The site on the ribosomal processing cysteine protease Prp posed a problem of mixed chemistry. Its helical face put charged side chains next to aliphatic ones, and the neighboring loops and strands exposed amides, hydroxyls and bare backbone. An antibody Fv had to cover the greasy parts while finding partners for the polar groups it took away from water.

Target: MIVVTMTQSSLTIDGHAARPAGVPAGNNIVCAAVSALTLTLIEGMRAVAGMRIDTEERDGRIRIGWMQMNEKGRALLDTWLIGIQNIRDSYGEITIL

Starting Fv: VH: EVQLVESGAEVKKPGSSVKVSCKASGDTLSDSAISWVRQAPGQGLEWMGGIIPSSGFANYAQKFQGRVTITADESTSTAYMELSSLRSEDTAVYYCARQLLFESPGGNYDYAMDVWGQGTTVTVSS VL: QSALTQPASVSGSLGQSVTISCTGSSSDVGGYIVVSWYQQHPGKAPNLMIYDTDTRSGVSNRFSGSKSGNTASLTISGLQAEDEADYYCSSSLALLATVFGGGTKLTVL

A model of the two together, with the target as the first chain:
Amino acid sequence: MIVVTMTQSSLTIDGHAARPAGVPAGNNIVCAAVSALTLTLIEGMRAVAGMRIDTEERDGRIRIGWMQMNEKGRALLDTWLIGIQNIRDSYGEITIL
Amino acid sequence: EVQLVESGAEVKKPGSSVKVSCKASGDTLSDSAISWVRQAPGQGLEWMGGIIPSSGFANYAQKFQGRVTITADESTSTAYMELSSLRSEDTAVYYCARQLLFESPGGNYDYAMDVWGQGTTVTVSS
Amino acid sequence: QSALTQPASVSGSLGQSVTISCTGSSSDVGGYIVVSWYQQHPGKAPNLMIYDTDTRSGVSNRFSGSKSGNTASLTISGLQAEDEADYYCSSSLALLATVFGGGTKLTVL
């Protein structure tokens, strides 16, 4: 189960870890999709939107923080959320808080 | 000037469903989002979910995920909210609101609800 | 999940000023809060008064917004009887992902 927590100035994705041996393949596909979208968001925020962001990754948790959300960053975050919701609707392994 | 007009009051029994409509004047649904917000008697405002009518993309508050379905018909400029498995706790006024992107003085971009429907009272009683 | 905390009620006398606060959850770190303020009279739909710190066109300049860190404030100066209403702050977390504060009842004495 992946848990997404959003605030005005941060985004946290918990439970995105590599599948242990013997676990069915479905969880790895969801983790890979979420990771691809999230890493793209991070690079898009920095390189495309010119945002100053802080990132941390520890123990299957990714956190992104920012001081100011500009127009391009808003569009990137909204697009990321659409992608996350599409994955959840297909596989049901994501909770958004 | 933009107006949102909602369907009339409803009285429902527990376990049934309700579908509230929200009709916009003119072509006001293009490039905007419609949110649904409810207010139980004596309580605060609670966001339920919303939709982008041009794409059909919808998002729901976690509390309502699985019970609420929000749809739109762009040809009639009408959005709909359907809430199923009604309980007495669902007795409330249900508002639709247009949500637009605004730039703040500090250069932040966020959404706000600038036009509201008149509200639809839904009463769930056994 | 982000929560917005408002006082349940505030009061002031005619002609005075009052301030209504809106504080983000303890998990909101590092950023300035951005909220919108809505006024709601009994039996009526909410009305957008302020976006962030900008008072909306057509709204009296007696209504002003300010912010410091994780707290936003609505200040109403020169209180009038018609200002007696419920006031809500609201924040968007993402596209179609909105949260409301619990609301504040303003009583004009």

Every structure and binding effect here came from computational prediction, so each is a plausible guess rather than a measurement. Numbering runs sequentially along each chain, and each variant was made from and compared with the template, meaning the best design so far.

## Variant 1: heavy-chain Tyr111

Phenylalanine in place of heavy-chain Tyr111, in CDR-H3, was predicted to bind more weakly. The tyrosine had rested against target Arg74 and hydrogen-bonded to target Asp78, whereas the variant could not be placed reliably. Phenylalanine keeps the ring, so the missing hydroxyl was the likely cause.

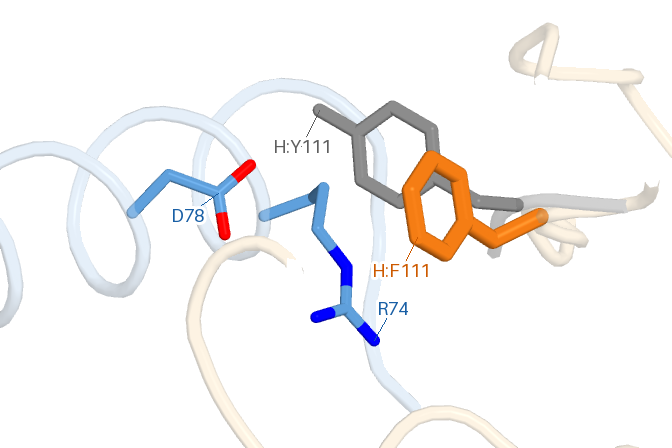
Phenylalanine (orange) in place of heavy-chain Tyr111 (gray), overlaid on the template's pose, with target Arg74 and Asp78 (blue). These views use one predicted model apiece and draw its polar contacts as dashes; the text follows the consensus of the predictions, so the two can differ.

## Variant 2: light-chain Arg56

Proline in place of light-chain Arg56, in CDR-L2, left predicted binding about the same and was not kept. Neither residue had a consistent contact with Prp. Elsewhere, heavy-chain Asn59 lost its packing against target Gln85, and light-chain Val34 its backbone hydrogen bond to target Gln8, at no evident cost.

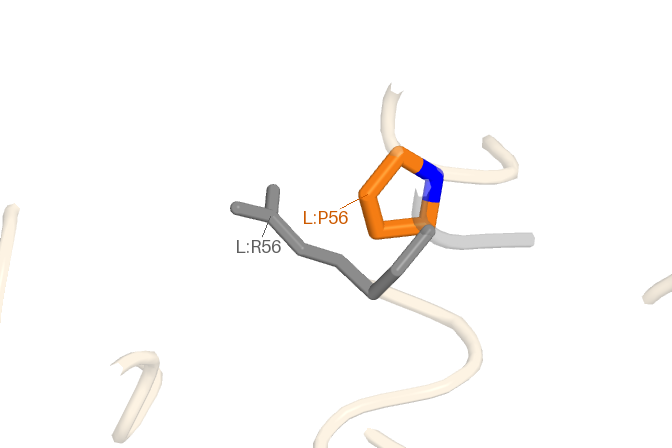
Proline in place of light-chain Arg56, with no target residue close enough to show.

## Variant 3: light-chain Tyr32

With asparagine in place of light-chain Tyr32, in CDR-L1, the Fv was predicted to bind far more tightly and became the template. The tyrosine had only grazed target Gln8 and Met67, and the asparagine only grazed Gln8, so the direct contacts explained little.

The gains lay elsewhere. Heavy-chain Leu101 settled against target Arg74, the light-chain Leu93 backbone hydrogen-bonded to that arginine, and light-chain Ala94 met target Leu77, although heavy-chain Phe57 and Asn59 stopped packing against target Gln85. Removing a bulky ring may have let the Fv seat better.

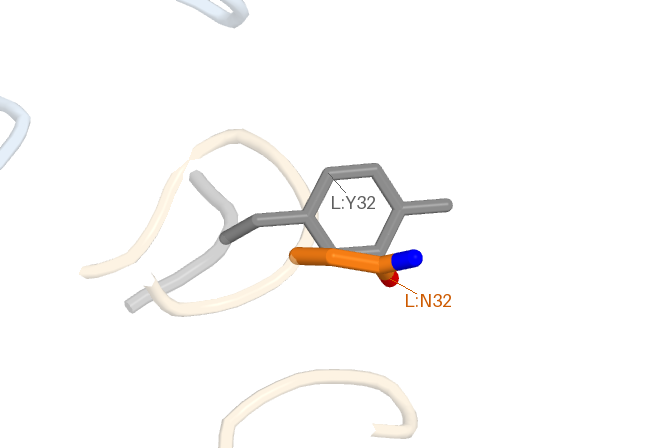
Asparagine in place of light-chain Tyr32, with no target residue close enough to show.

## Variant 4: light-chain Leu93

Asparagine in place of light-chain Leu93, in CDR-L3, was computed to be roughly neutral, and the template stood. The leucine had lain against target Thr7 while its backbone bonded to target Arg74. The asparagine met target Asp54 in a different binding pose, so the tie did not show that the two residues were interchangeable.

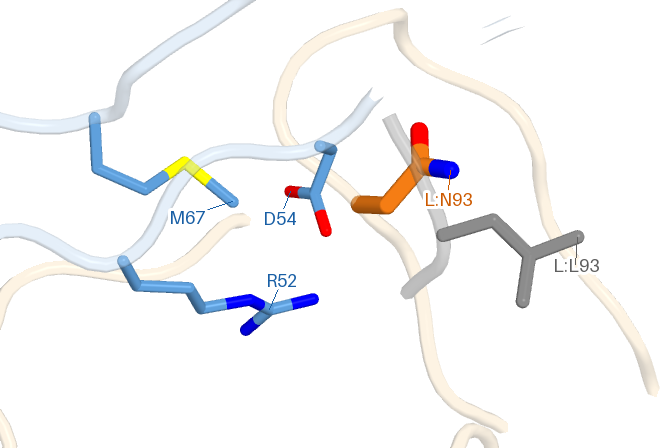
Asparagine in place of light-chain Leu93, with the template overlaid on the new pose near target Arg52, Asp54 and Met67.

## Variant 5: light-chain Leu93

Aspartate in place of light-chain Leu93 was computed to be strongly unfavorable. No dependable pose emerged to compare with the leucine's contacts at target Thr7 and Arg74. Since the similarly sized asparagine had been tolerated, albeit in another pose, the negative charge was the likelier problem.

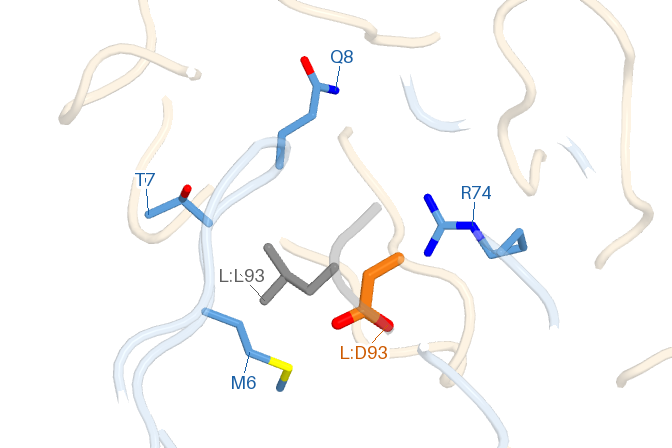
Aspartate in place of light-chain Leu93, on the template's pose, with target Met6, Thr7, Gln8 and Arg74.

## Variant 6: heavy-chain Tyr111

The variant with glycine in place of heavy-chain Tyr111 was predicted to bind far more weakly, and its placement was uncertain. Glycine removed the hydrogen-bond partner of target Asp78, as phenylalanine had. It also removed the ring and probably loosened the loop.

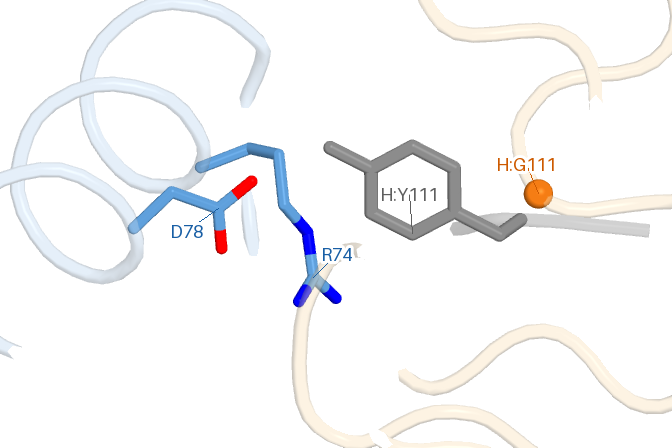
Glycine in place of heavy-chain Tyr111, on the template's pose, with target Arg74 and Asp78.

## Variant 7: heavy-chain Gly107

Putting phenylalanine in place of heavy-chain Gly107, in CDR-H3, gave much weaker predicted binding. The glycine had just brushed target Gln68, Met69 and Asn70, and the variant found no convincing pose. Light contact need not mean spare room: the ring may have crowded the target loop or distorted CDR-H3.

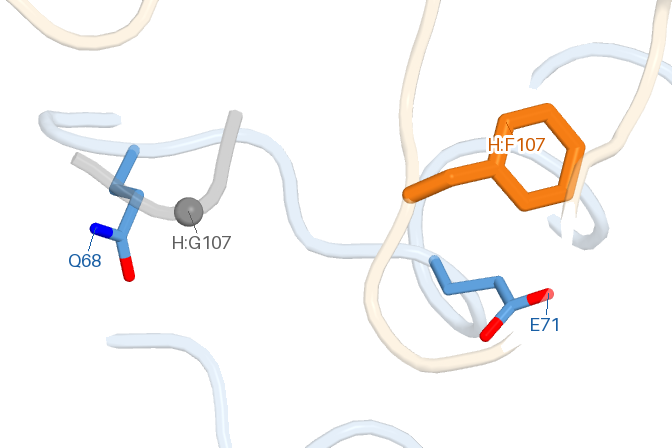
Phenylalanine in place of heavy-chain Gly107, on the template's pose, with target Gln68 and Glu71.

## Variant 8: light-chain Val34

Glutamate in place of light-chain Val34, in CDR-L1, was computed to be unfavorable. The backbone hydrogen bond to target Gln8 survived, but the one from light-chain Ser27 to target Arg63 disappeared. Trading a compact, branched side chain for a long, charged one may have shifted the rest of the loop.

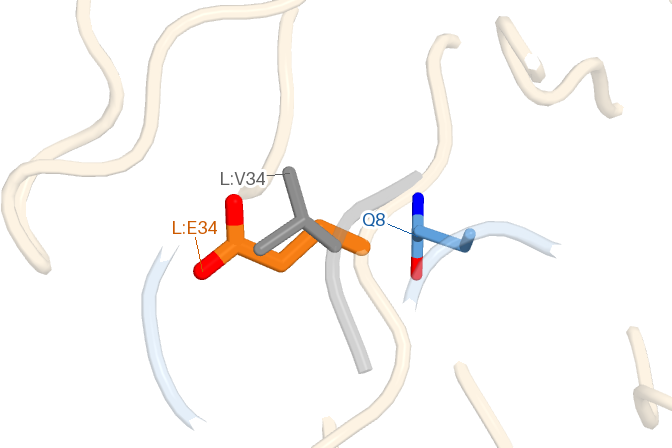
Glutamate in place of light-chain Val34, beside target Gln8.

## Variant 9: heavy-chain Gly107

Arginine in place of heavy-chain Gly107 was predicted to bind much more weakly. Where glycine had skimmed the target loop around Gln68, arginine left the complex poorly defined. A flexible, charged side chain thus fared like an aromatic one, which suggested a limit on space or backbone geometry.

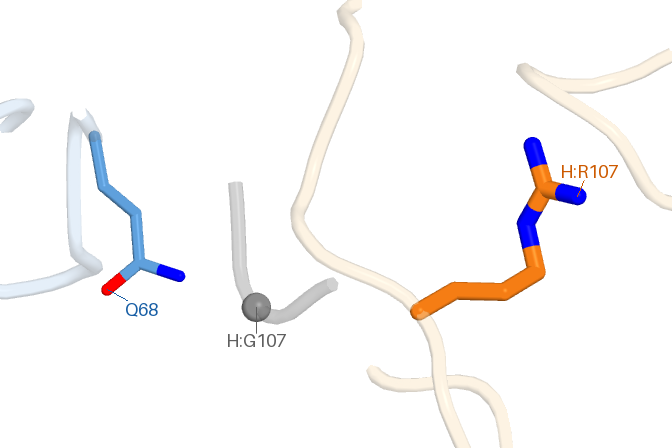
Arginine in place of heavy-chain Gly107, on the template's pose, with target Gln68.

## Variant 10: heavy-chain Tyr109

Lysine in place of heavy-chain Tyr109, in CDR-H3, was computed to be highly unfavorable and gave no trustworthy pose. The tyrosine had lain across target Asn70 and Glu71, with its backbone hydrogen-bonded to target Arg74 and to the backbone of target Met69. Lysine has the same backbone groups, so the ring probably helped hold them in position, a role that a positive charge near Glu71 apparently could not fill.

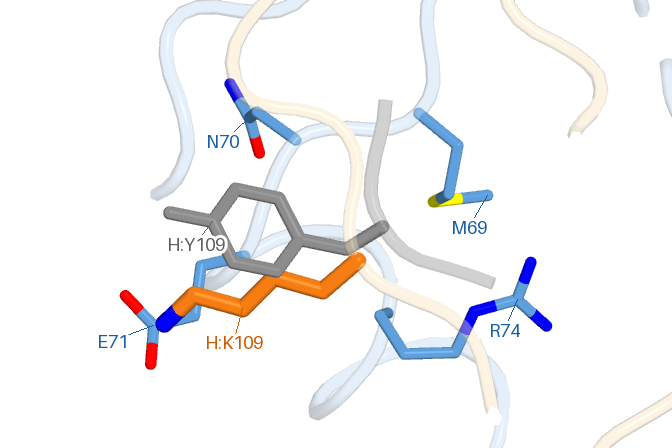
Lysine in place of heavy-chain Tyr109, on the template's pose, with target Met69, Asn70, Glu71 and Arg74.

## Variant 11: heavy-chain Asn59

Predicted binding fell sharply with aspartate in place of heavy-chain Asn59, in CDR-H2. The asparagine had hydrogen-bonded to target Gln85, while the variant had no reliable placement. Aspartate has nearly the same shape, but it adds a charge and its side chain cannot donate a hydrogen bond. Either difference could have been responsible.

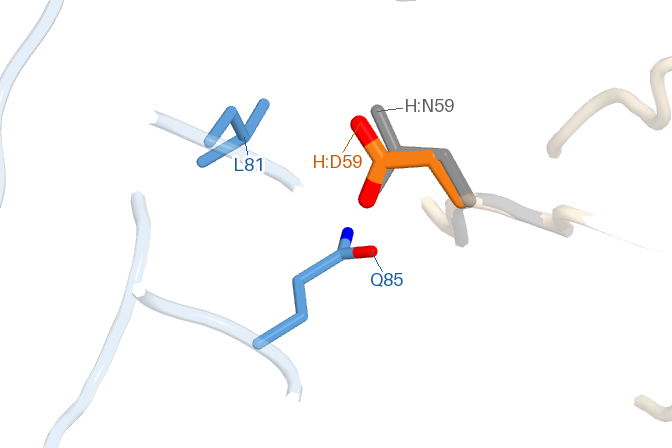
Aspartate in place of heavy-chain Asn59, on the template's pose, with target Leu81 and Gln85.

## Variant 12: light-chain Ile33

Tryptophan in place of light-chain Ile33, in CDR-L1, was predicted to bind far more weakly. It packed against target Gln8, which isoleucine had hardly reached, and heavy-chain Phe57 regained contact with target Gln85. However, light-chain Ser27, Val29 and Leu93 lost their backbone hydrogen bonds to target Arg63, Ser9 and Arg74, respectively. The large indole seemed to gain its contact by displacing the surrounding loops.

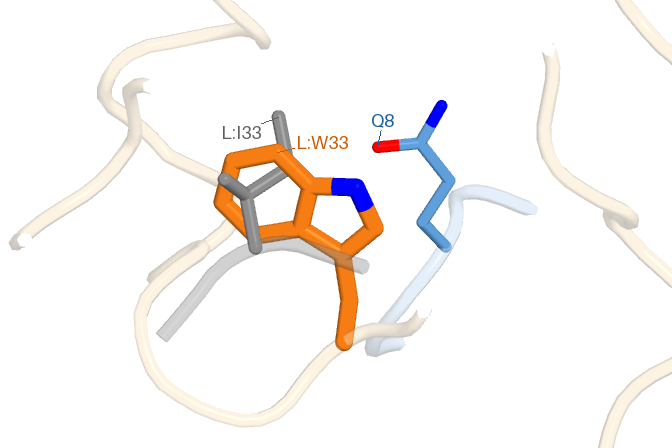
Tryptophan in place of light-chain Ile33, beside target Gln8.

## Variant 13: light-chain Ser27

Aspartate in place of light-chain Ser27, in CDR-L1, was computed to be favorable and was carried forward. The position kept its backbone hydrogen bond to target Arg63 and added one to target Ser10. Neighboring light-chain Asp28 gained hydrogen bonds to the side chain and backbone of target Ser9, and heavy-chain Tyr111 packed against target Arg74 again. A negative charge near Arg63 plausibly helped settle the loop, although the new aspartate formed no salt bridge itself.

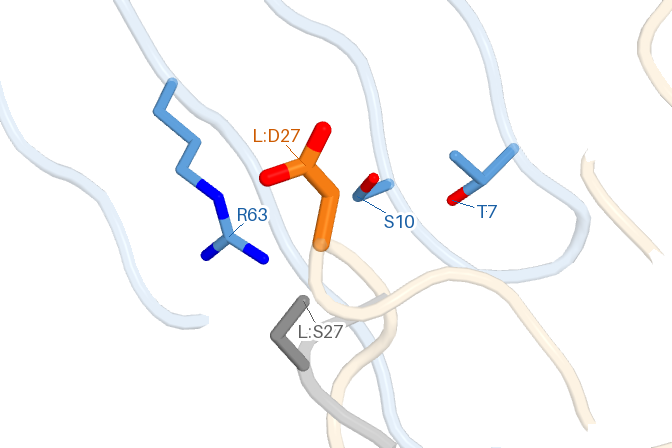
Aspartate in place of light-chain Ser27, with target Thr7, Ser10 and Arg63.

## Variant 14: heavy-chain Asn108

With arginine in place of heavy-chain Asn108, in CDR-H3, the Fv was predicted to bind much more weakly, and its pose became doubtful. The asparagine had leaned on target Gln68 and hydrogen-bonded to the backbone of target Met69. Arginine can also donate hydrogen bonds, but was probably too long for such a close approach.

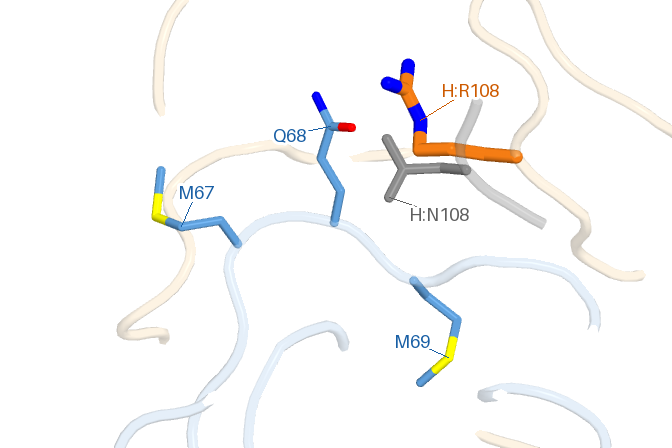
Arginine in place of heavy-chain Asn108, with target Met67, Gln68 and Met69.

## Variant 15: light-chain Leu95

Valine in place of light-chain Leu95, in CDR-L3, was computed to be strongly unfavorable. It retained the packing and backbone hydrogen bond at target Asp78 but no longer reached target Leu81 and Ile82. Heavy-chain Leu101 also left target Arg74, and light-chain Asp28 lost hydrogen bonds to target Thr7 and the Ser9 backbone. Renewed packing of heavy-chain Asn59 against target Gln85 did not compensate. Valine was apparently too short to cover the helix's hydrophobic patch.

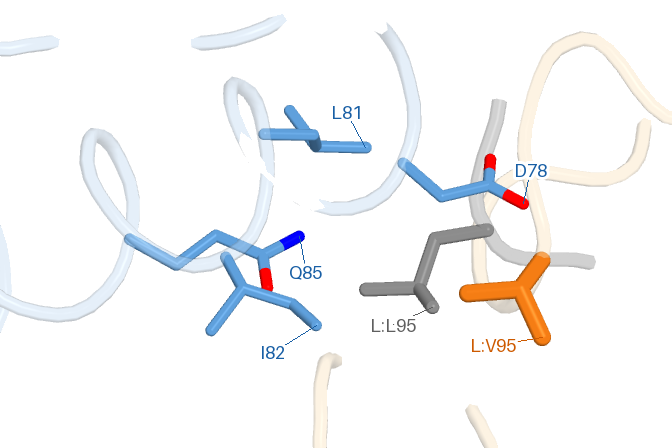
Valine in place of light-chain Leu95, with target Asp78, Leu81, Ile82 and Gln85.

## Variant 16: heavy-chain Gly107

Valine in place of heavy-chain Gly107 was predicted to bind far more weakly. Glycine's glancing approach to target Gln68, Met69 and Asn70 gave way to an uncertain pose. With aromatic, charged and aliphatic replacements all disfavored, the loop probably relied on glycine's small size or conformational freedom.

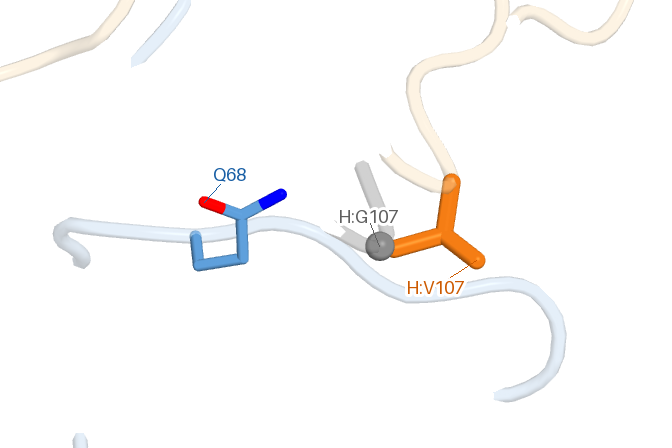
Valine in place of heavy-chain Gly107, beside target Gln68.

## Variant 17: heavy-chain Phe57

Isoleucine in place of heavy-chain Phe57, in CDR-H2, was predicted to bind more tightly and joined the template. Both residues packed against target Ile82. The light-chain Val34 backbone picked up a hydrogen bond to target Gln8, while light-chain Asp28 lost its bonds to target Ser9. The smaller aliphatic group may have fitted the helix better, but the contacts did not clearly explain the gain.

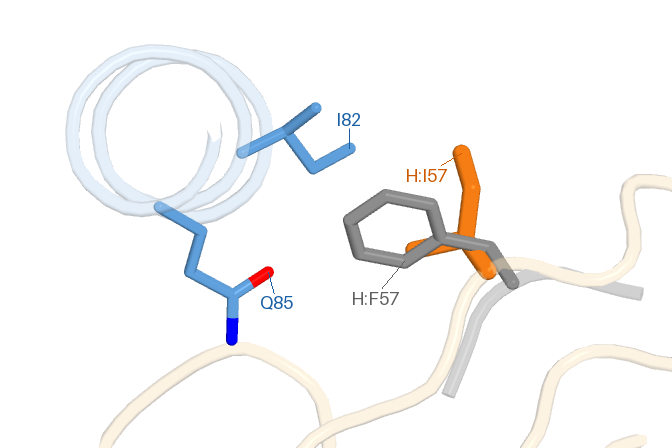
Isoleucine in place of heavy-chain Phe57, with target Ile82 and Gln85.

## Variant 18: heavy-chain Ala58

Threonine in place of heavy-chain Ala58, in CDR-H2, made little difference to computed binding and was not adopted. Alanine had scarcely touched target Gln85, whereas threonine made a backbone hydrogen bond to it. Such a bond may merely replace one to water.

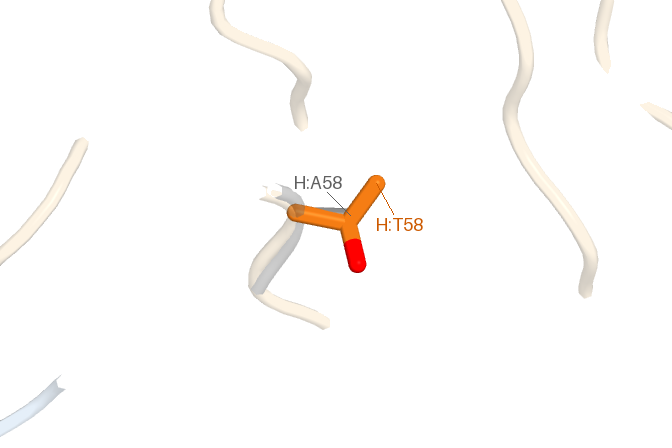
Threonine in place of heavy-chain Ala58, with no target residue close enough to show.

## What the predictions favored

The best design was variant 17, which combined asparagine in place of light-chain Tyr32, aspartate in place of light-chain Ser27 and isoleucine in place of heavy-chain Phe57. It was predicted to bind far more tightly than the starting Fv, with a confidently modelled interface.

Final Fv: VH: EVQLVESGAEVKKPGSSVKVSCKASGDTLSDSAISWVRQAPGQGLEWMGGIIPSSGIANYAQKFQGRVTITADESTSTAYMELSSLRSEDTAVYYCARQLLFESPGGNYDYAMDVWGQGTTVTVSS VL: QSALTQPASVSGSLGQSVTISCTGSSDDVGGNIVVSWYQQHPGKAPNLMIYDTDTRSGVSNRFSGSKSGNTASLTISGLQAEDEADYYCSSSLALLATVFGGGTKLTVL

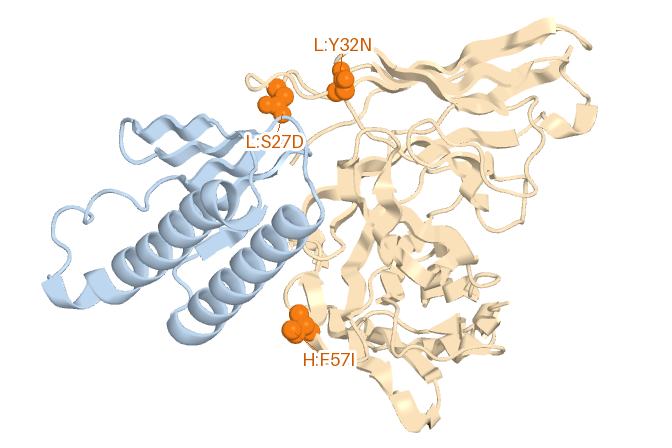
The whole final complex, with Prp in pale blue, the Fv in pale orange and the side chains that differ from the start as orange spheres.

Along the target stretch from Gln68 to Asp78, the predictions favored a closely fitted heavy-chain CDR-H3: glycine at 107, a short amide at 108, and tyrosines at 109 and 111, the latter offering its hydroxyl to Asp78. Heavy-chain Leu101 packed against target Arg74 and heavy-chain Asp110 formed a salt bridge with it, though neither was varied.

At target Leu81 and Ile82, they favored hydrophobic side chains of suitable reach, with leucine at light-chain 95 and isoleucine at heavy-chain 57. Next to that patch, target Gln85 was better matched by a neutral amide than by an acid at heavy-chain 59.

Near target Gln8 and Arg63, they favored a light-chain CDR-L1 with aspartate at 27, a small polar residue at 32 and compact aliphatic residues at 33 and 34. In the final model, light-chain Asp28 supplied the salt bridge to Arg63.

The mutations to avoid, by these predictions, were those that replaced heavy-chain Gly107, put long cations at heavy-chain 108 or 109, removed the hydroxyl of heavy-chain Tyr111, enlarged light-chain Ile33, shortened light-chain Leu95, or placed acids at heavy-chain 59 or light-chain 34 or 93.